The site on the DUF4252 domain-containing protein from Flavobacterium posed a mixed chemical problem. Its strands exposed aliphatic and aromatic side chains among acidic and basic ones, so a binder had to cover a hydrophobic surface while accommodating charges of both signs. The starting minibinder had 63 residues, arranged as an N-terminal loop and two helices.

Target sequence: MKKLYFIVTLLFLSTATFAQSDAILNFRQVVKEIPNQFDNLKKDLLQDNTEKNYKLYSSKIEDMPISKTIISISPKDGHVYIVTFNVEQMDSMMLRIFGSISQQYINELNEMVKSGNYKGRDYNSNGESITELTDAKDQLVLQYISSSKEHVLIFYGALTK

Starting binder sequence: NPPNFSPAQRRRMRVLSLLREVIRLASELEAALASGDASDEEIERLINELVDAAERFDDVADQ

Predicted structure:
Amino acid sequence: MKKLYFIVTLLFLSTATFAQSDAILNFRQVVKEIPNQFDNLKKDLLQDNTEKNYKLYSSKIEDMPISKTIISISPKDGHVYIVTFNVEQMDSMMLRIFGSISQQYINELNEMVKSGNYKGRDYNSNGESITELTDAKDQLVLQYISSSKEHVLIFYGALTK
Amino acid sequence: NPPNFSPAQRRRMRVLSLLREVIRLASELEAALASGDASDEEIERLINELVDAAERFDDVADQ
């Protein structure tokens, strides 16, 4: 099945590579690419489903061992940049690294709201805590989603007309 | 109170929720393979769950 190729590719996304970049610098690079719908960040084509009209790419910004990153491209649903952290699967060393990174993300989200350029809101849905940023046009820009199983950072490409 | 999202944004969020599930199950399978302790039956179960999740994602993305 073509789904097996996709699944196998996801399993090996970040296994042999260690990120050396500062988490905040990486975060800011992704934010800067929002107007360009992450086009400069696409690396390897992981899935091309022409029949279902979507493509998935890896990112030029390398994952740490604790994260997986996908760039999803769909004319219907737009472009998104997704970083996942499978917290349930982390040992104590990885949890300490993740704790530092997640705090840096939270601090950066707070700075974005303090700038006055974004509105932030928090809510709970289906056992998840969601922190969400919208721009001046009330368009979704970013979500930080947390649960006992995973944390997810989702950046939304700008819808330009 | 959850925000009021447009129908397009709600669809987008649903599609992304399904993609997140695929990625999570892939990570679980990767960990089971790396451990070397998972039985063939556990590996097959995880593969089946992951295939099922991928099919759910593809079904919604097709719309």
């Amino acid at each position: 099945m073509k789904k097996l190729y996709f699944i196998v590719t996801l399993l090996f996304l970040s296994t042999a590579t260690f990120a050396q970049s500062d988490a905040i610098l990486n975060f800011r690079q992704v934010v800067k690419e929002i107007p360009n719908q992450f086009d400069n960040l696409k690396k390897d084509l992981l899935q091309d489903n022409t029949e279902k009209n979507y493509k998935l790419y890896s990112s030029k910004i390398e994952d740490m061992p604790i994260s997986k990153t996908i760039i999803s491209i769909s004319p219907k649903d737009g472009h998104v940049y997704i970083v996942t952290f499978n917290v349930e699967q982390m040992d104590s060393m990885m949890l300490r690294i993740f704790g530092s990174i997640s705090q840096q993300y939270i601090n950066e989200l707070n700075e974005m709201v303090k700038s006055g350029n974004y509105k932030g809101r928090d809510y709970n849905s289906n056992g998840e805590s969601i922190t969400e940023l919208t721009d001046a046009k009330d368009q979704l820009v970013l979500q930080y989603i947390s649960s006992s199983k995973e944390h997810v950072l989702i950046f939304y490409g700008a819808l330009t007309k | 109170n959850p925000p009021n999202f447009s129908p397009a944004q709600r669809r987008r969020m649903r599609v992304l929720s399904l993609l997140r599930e695929v990625i999570r199950l892939a990570s679980e399978l990767e960990a089971a393979l790396a451990s070397g302790d998972a039985s063939d039956e556990e590996i097959e179960r995880l593969i089946n769950e992951l295939v099922d999740a991928a099919e759910r994602f593809d079904d919604v993305a097709d719309q």

All structures were computed, and every statement about binding is a prediction drawn from a modeled interface, not a measurement. Each step made substitutions in the parent sequence, meaning the best binder up to that point, and was compared with it. Substituted positions always belong to the binder.

## Step 1: R11D and I23Q

R11D and I23Q, both in helix 1, gave a large predicted loss, and the variant could not be placed reliably. R11 had formed a salt bridge with target D77, while I23 had rested against target K68, I70 and T84. Aspartate would face another acid and glutamine would bring a polar amide to a largely nonpolar contact, so either could have been responsible. The starting design remained the parent sequence.

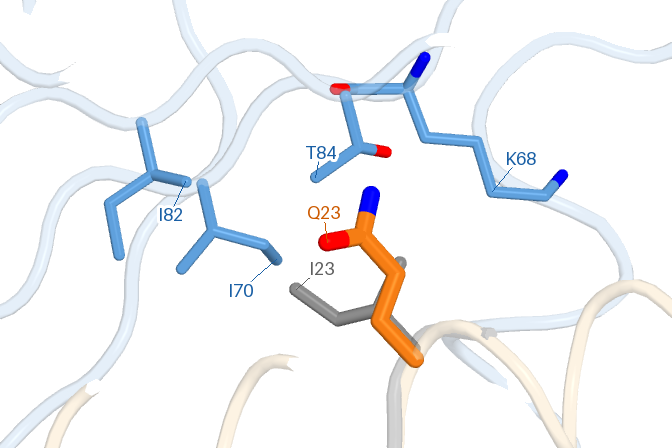
I23Q laid onto the parent's pose near target K68, I70, I82 and T84, with the old side chain in gray, the new one in orange and target residues in blue. Only one of the repeated predictions is pictured each time, with dashes for its possible hydrogen bonds; a bond that most other predictions lack is treated as absent in the text.

## Step 2: P3F and F5I

The loop substitutions P3F and F5I underperformed in silico and were dropped. P3 had lain against target R121 and Y123, and F5 against target E132. No dependable pose emerged, but losing proline's rigidity or the flat ring at position 5 may have unsettled the loop.

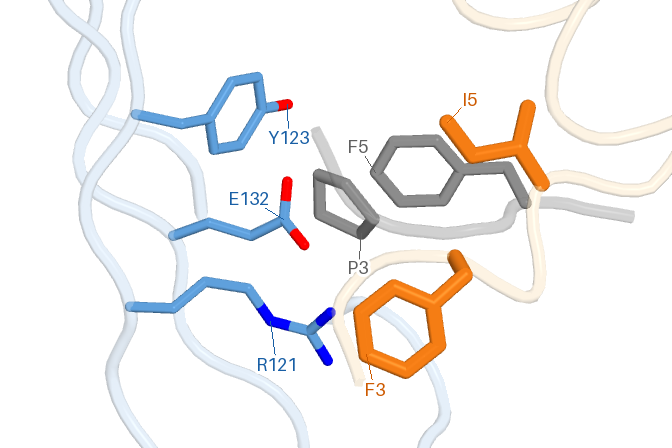
P3F and F5I superimposed on the parent's pose, with target R121, Y123 and E132.

## Step 3: Q63E

Q63E, at the C terminus, left predicted binding about the same and was not adopted. Both residues hydrogen-bonded to target K76 through their backbone, which probably explains why the side chain mattered little.

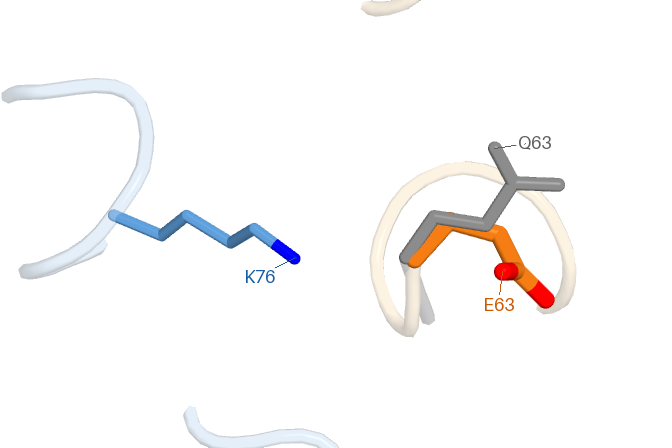
Q63E beside target K76.

## Step 4: R20K and A61G

R20K in helix 1 and A61G in helix 2 were expected to reduce affinity sharply, and were discarded. R20 had formed salt bridges with target E128 and E150 while lying across target I145 and V152; A61 had touched target Y54. Lysine keeps the charge but lacks arginine's broad guanidinium group, and glycine removes a methyl group and tends to weaken helices. With no reliable pose, both remained possible causes.

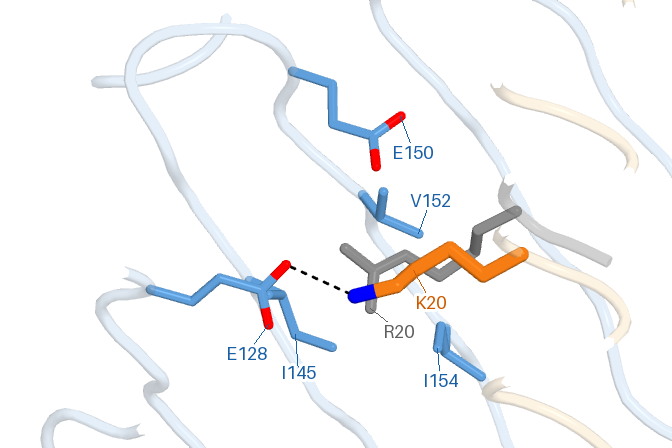
R20K among target E128, I145, E150, V152 and I154.

## Step 5: D62E

With D62E in helix 2, predicted binding was essentially unchanged. Glutamate leaned against target K52 as aspartate had, suggesting that this contact tolerated an acid of either length. The parent sequence was retained.

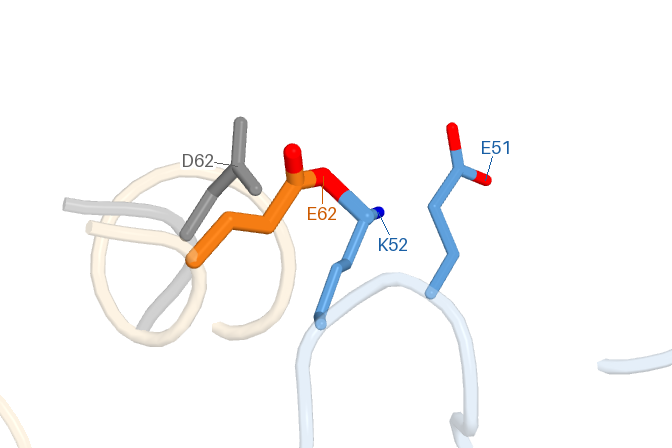
D62E next to target E51 and K52.

## Step 6: A26L and S27N

A26L and S27N made the binder less likely to bind, by the model, and were not kept. In helix 1, A26 had only grazed target L10 and L11, and S27 had met target N86. The larger side chains may have crowded the interface, although the pose was too uncertain to show this.

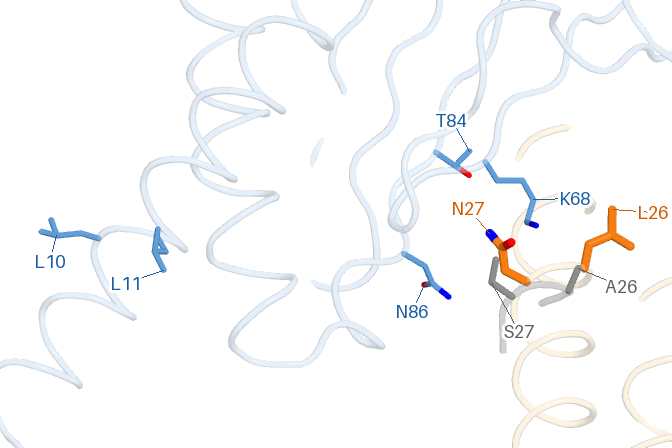
A26L and S27N with target L10, L11, K68, T84 and N86.

## Step 7: R20V and L29I

R20V and L29I in helix 1 produced a predicted loss, leaving the parent sequence in place. V20 still touched target V152, but no longer reached target I145 or paired with target E128 and E150. I29 preserved leucine's contact with target L11. The missing salt bridges were therefore the likelier cause, though the substitutions were not separated.

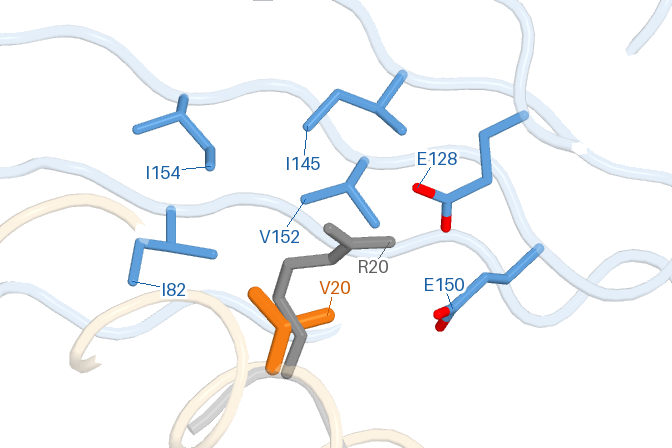
R20V surrounded by target I82, E128, I145, E150, V152 and I154.

## Step 8: M13Q

M13Q in helix 1 outperformed the starting design in silico and became the parent sequence. Methionine had merely brushed target Y123, Q143 and Y156, whereas glutamine hydrogen-bonded to Y156. An amide of similar length apparently suited these polar neighbors better, even though contacts of binder F5 with target E132 and binder D58 with target K52 faded.

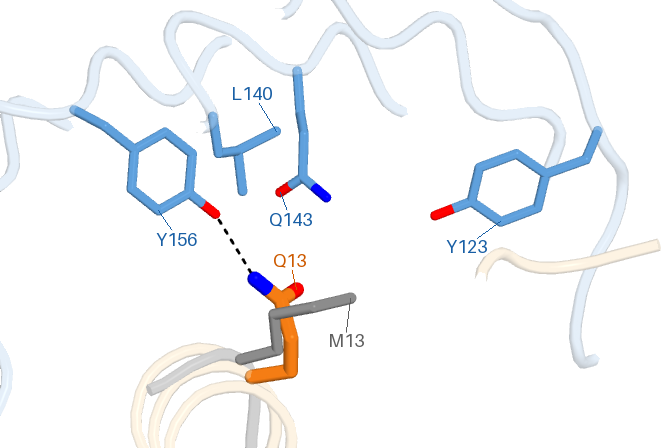
M13Q near target Y123, L140, Q143 and Y156.

## Step 9: V22N and E30R

A large predicted loss followed V22N and E30R in helix 1, and neither was retained. V22 had no consistent partner on the target, but E30 had formed a salt bridge with target K68. Reversing that charge could have turned attraction into repulsion, and asparagine is also a poor helix former. The model found no convincing arrangement of the complex.

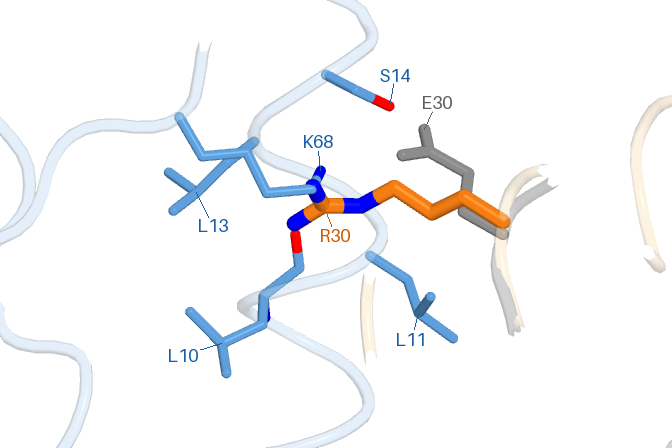
E30R overlaid on the parent's pose, with target L10, L11, L13, S14 and K68.

## Step 10: D58E and A61Q

D58E and A61Q in helix 2 were expected to enhance affinity, and both entered the parent sequence. E58 kept aspartate's hydrogen bonds to target N49 and Y54, settled against Y54 and formed a salt bridge with target K3. Q61 extended alanine's contact with Y54 to target K52. Longer polar side chains seemed to span this gap better, although neither was tested alone. Elsewhere, binder Q13 gained a hydrogen bond to target Q143.

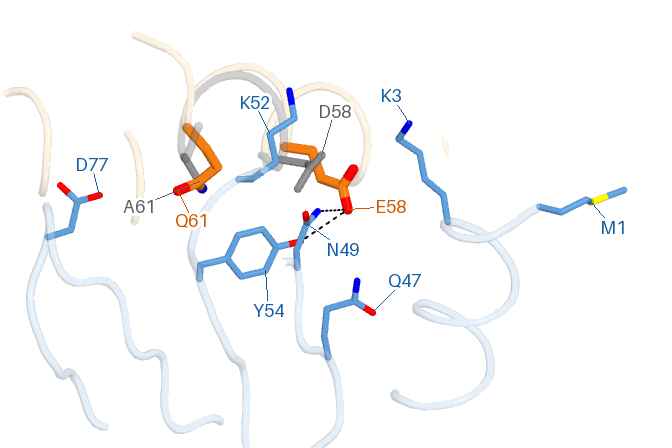
D58E and A61Q facing target K3, Q47, N49, K52 and Y54.

## Step 11: R12I and R20K

The helix 1 pair R12I and R20K underperformed by a wide margin in silico and was set aside. R12 had lain along target D77 and Y156, where a short, branched isoleucine would offer less reach and no charge. Lysine again replaced the arginine that linked target E128 and E150. No trustworthy pose was available to distinguish these effects.

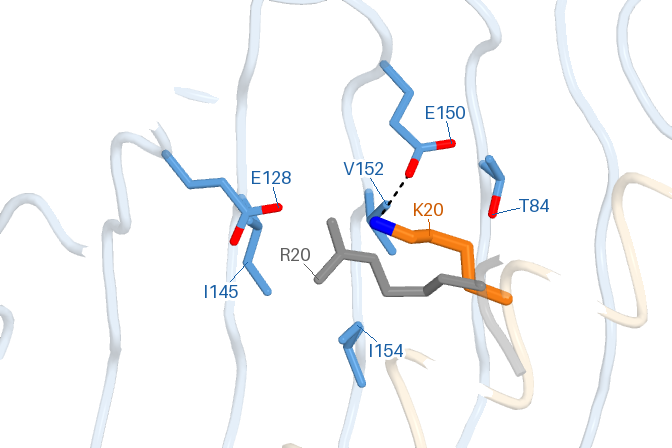
R20K with target T84, E128, I145, E150, V152 and I154.

## Step 12: R20E

R20E alone was expected to hurt binding severely and was rejected. The complex could not be modeled with confidence, but a carboxylate here would face target E128 and E150, the former partners of R20. Added repulsion would explain why this outcome was more severe than that of step 7, where neutral valine only forfeited the attraction and some nonpolar contact.

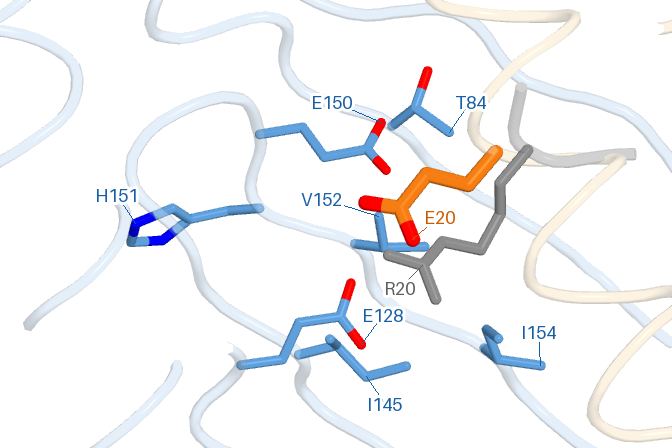
R20E placed on the parent's pose among target T84, E128, I145, E150, V152 and I154.

## Step 13: N1S, F5Y, Q9E and S17R

N1S and F5Y in the loop, with Q9E and S17R in helix 1, yielded a predicted gain and were all carried forward. F5 had only skimmed target Y123, E132 and Q143, whereas Y5 hydrogen-bonded to each, presumably helped by its hydroxyl. Positions 9 and 17 had lacked stable partners; now E9 touched target L140 and R17 formed a salt bridge with target E128. S1, like asparagine, scarcely met target Y123. The new polar contacts plausibly contributed, but no single substitution could be credited.

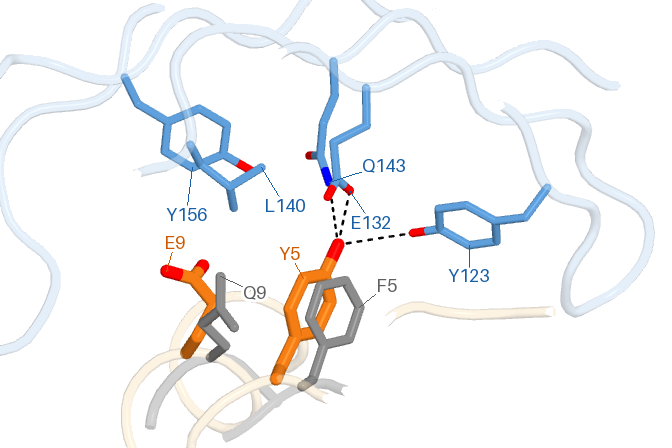
F5Y and Q9E with target Y123, E132, L140, Q143 and Y156.

## Step 14: Y5Q and R20K

Y5Q and R20K left the binder far less likely to bind, by the model, so the parent sequence stood. No reliable pose was obtained. Glutamine can form hydrogen bonds, but may not have reached target Y123, E132 and Q143 as the rigid tyrosine had. R20K, facing target E128 and E150, had now accompanied a large predicted loss with three different companion substitutions, which cast suspicion on lysine without isolating it.

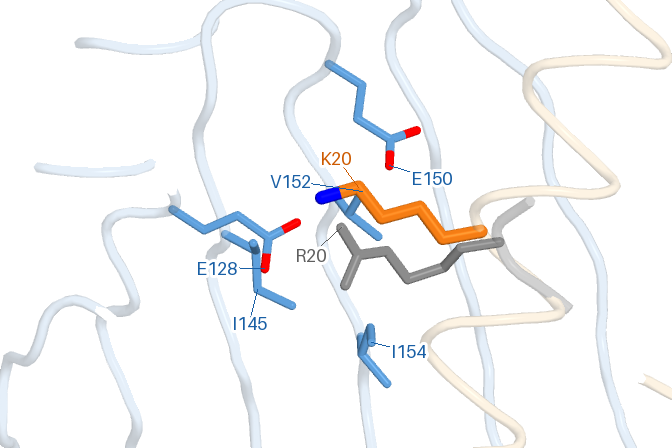
R20K mapped onto the parent's pose beside target E128, I145, E150, V152 and I154.

## Step 15: R12M and L16F

R12M and L16F in helix 1 were expected to reduce affinity and were not adopted. M12 still touched target D77, but lost arginine's hydrogen bond to that residue's backbone and its contact with target Y156. F16 retained leucine's contacts with target V80 and Y156 and also reached D77. The extra aromatic bulk may have failed to compensate for the arginine, or may itself have fitted poorly.

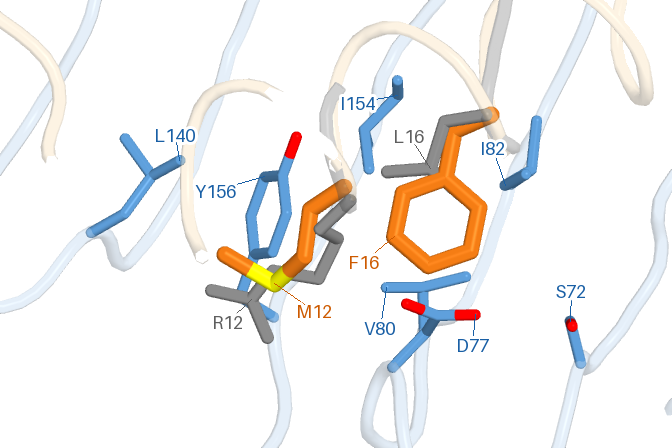
R12M and L16F against target S72, D77, V80, I82, I154 and Y156.

## Step 16: E9D, I23V, F57I and D62N

Combining E9D and I23V in helix 1 with F57I and D62N in helix 2 caused a large predicted loss, and the variant was discarded. The first three shrank side chains that had touched the target: E9 at L140, I23 at I70 and T84, and F57 at Y54. D62N removed the charge paired with target K52. Several small deficits may have accumulated, but the pose was too doubtful to tell.

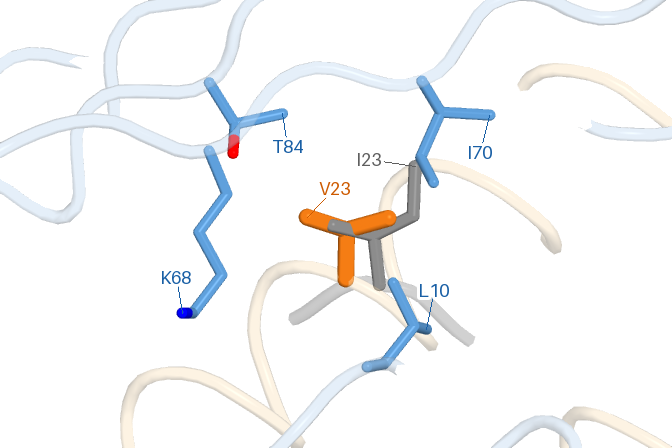
I23V near target L10, K68, I70 and T84.

## Step 17: I23F, E30S, A31D and Q61E

I23F, E30S and A31D in helix 1, together with Q61E in helix 2, underperformed in silico and were not kept. F23 added target K68 and T69 to isoleucine's contacts with I70 and T84. S30 gave up the salt bridge to K68, which D31 took over in place of alanine's faint contact with target Q89. E61 lost glutamine's contacts with target K52, Y54 and K76. Binder R17 also parted from target E128, and binder L19 from target L56, suggesting that local gains came with a poorer overall fit.

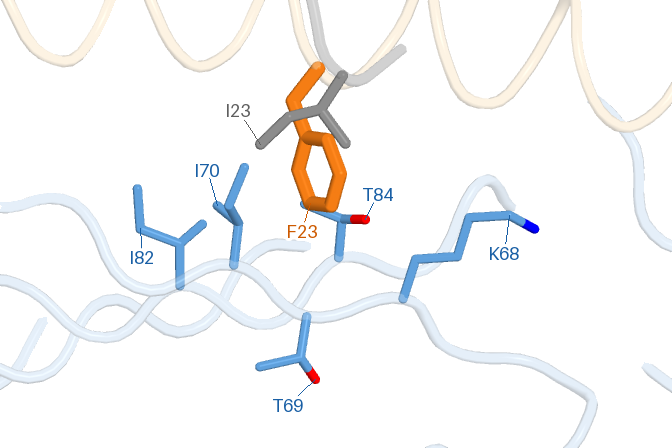
I23F with target K68, T69, I70, I82 and T84.

## Step 18: P3I, E9Y, E28L and D62W

P3I, E9Y, E28L and D62W were expected to hurt considerably, and the parent sequence was unchanged. L28 replaced an acid near target E88 with contacts to E88 and Q89, while W62 lay against target E51 and K52 but lost the salt bridge to K52. In the loop, I3 abandoned proline's contacts with target R121 and Y123, and binder P2 also left Y123. Y9 traded its contact with target L140 for a hydrogen bond to target E132, as binder Y5 lost its bonds to Y123 and E132. Displacement of the loop was a plausible cause.

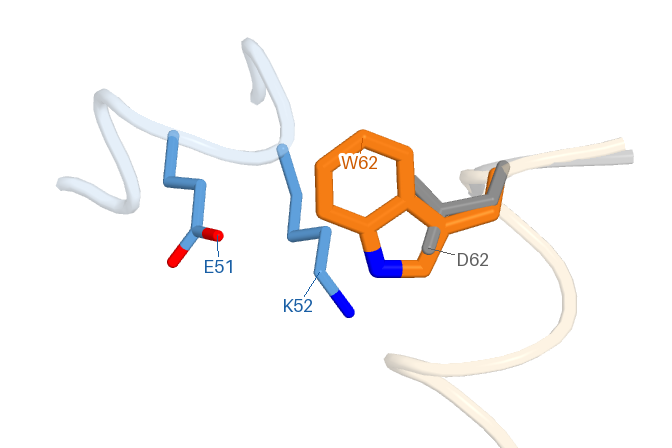
D62W alongside target E51 and K52.

## Step 19: P2M, L19T, S27Y and E58V

With P2M, L19T, S27Y and E58V, predicted affinity fell steeply, and none was retained. P2 had touched target Y123, and L19 had covered the hydrophobic target residues L56 and I82, a poor setting for the smaller, polar threonine. Tyrosine added bulk where S27 had just grazed target K68 and N86, and valine could not reproduce the hydrogen bonds of E58 to target N49 and Y54. Without a credible pose, the loss could not be apportioned.

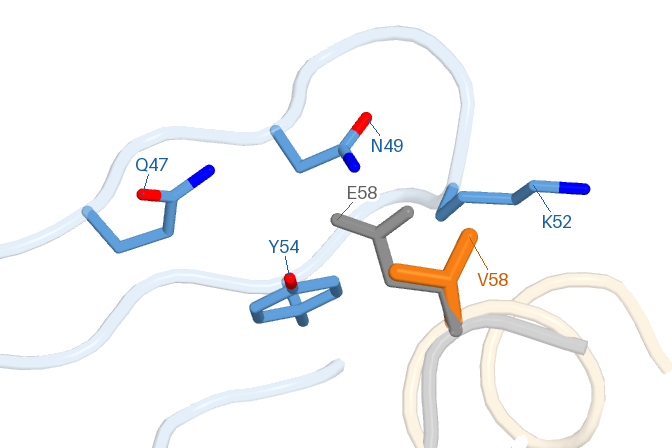
E58V set onto the parent's pose near target Q47, N49, K52 and Y54.

## Final design and preferences of the site

The best design overall came from step 13 and carried N1S, F5Y, Q9E, M13Q, S17R, D58E and A61Q. It far outperformed the starting design in silico, and its interface was modeled with confidence.

Final binder sequence: SPPNYSPAERRRQRVLRLLREVIRLASELEAALASGDASDEEIERLINELVDAAERFEDVQDQ

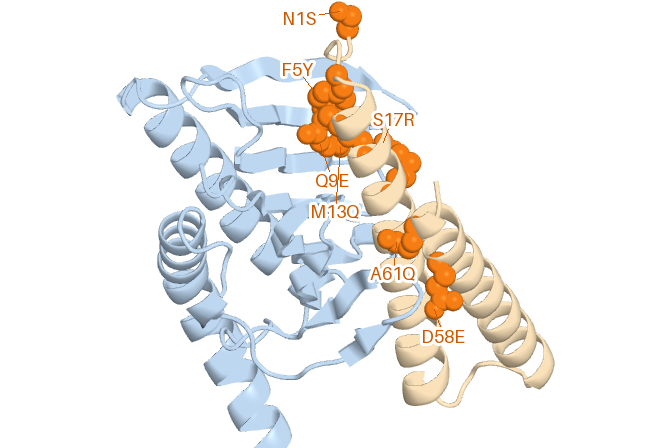
The final complex, with the target in pale blue, the binder in pale orange and side chains that differ from the start as orange spheres.

The predictions favored a binder whose first helix laid aliphatic L16, L19 and I23 over target V80, L56, I82 and I70, with matched charges around them. Arginine was preferred at position 20, facing target E128 and E150, and R17 added to that pairing. Binder R11 and R12 engaged target D77, while acidic E30 and D62 met target K68 and K52.

At the margins, the model favored polar side chains long enough to reach their partners: Q13 for target Q143 and Y156, Y5 for target Y123, E132 and Q143, and E58 and Q61, alongside aromatic F57, around target Y54. Binder P2 and P3 lay against target Y123, and positions 62 and 63 tolerated glutamate.

The predictions argued most directly against an acid at position 20. Variants that put lysine there, reversed other paired charges, replaced the loop prolines, or made the hydrophobic contacts smaller, more polar or bulkier also fared worse. Those substitutions came in combinations, however, and of the favored ones only M13Q was shown to give a predicted gain by itself.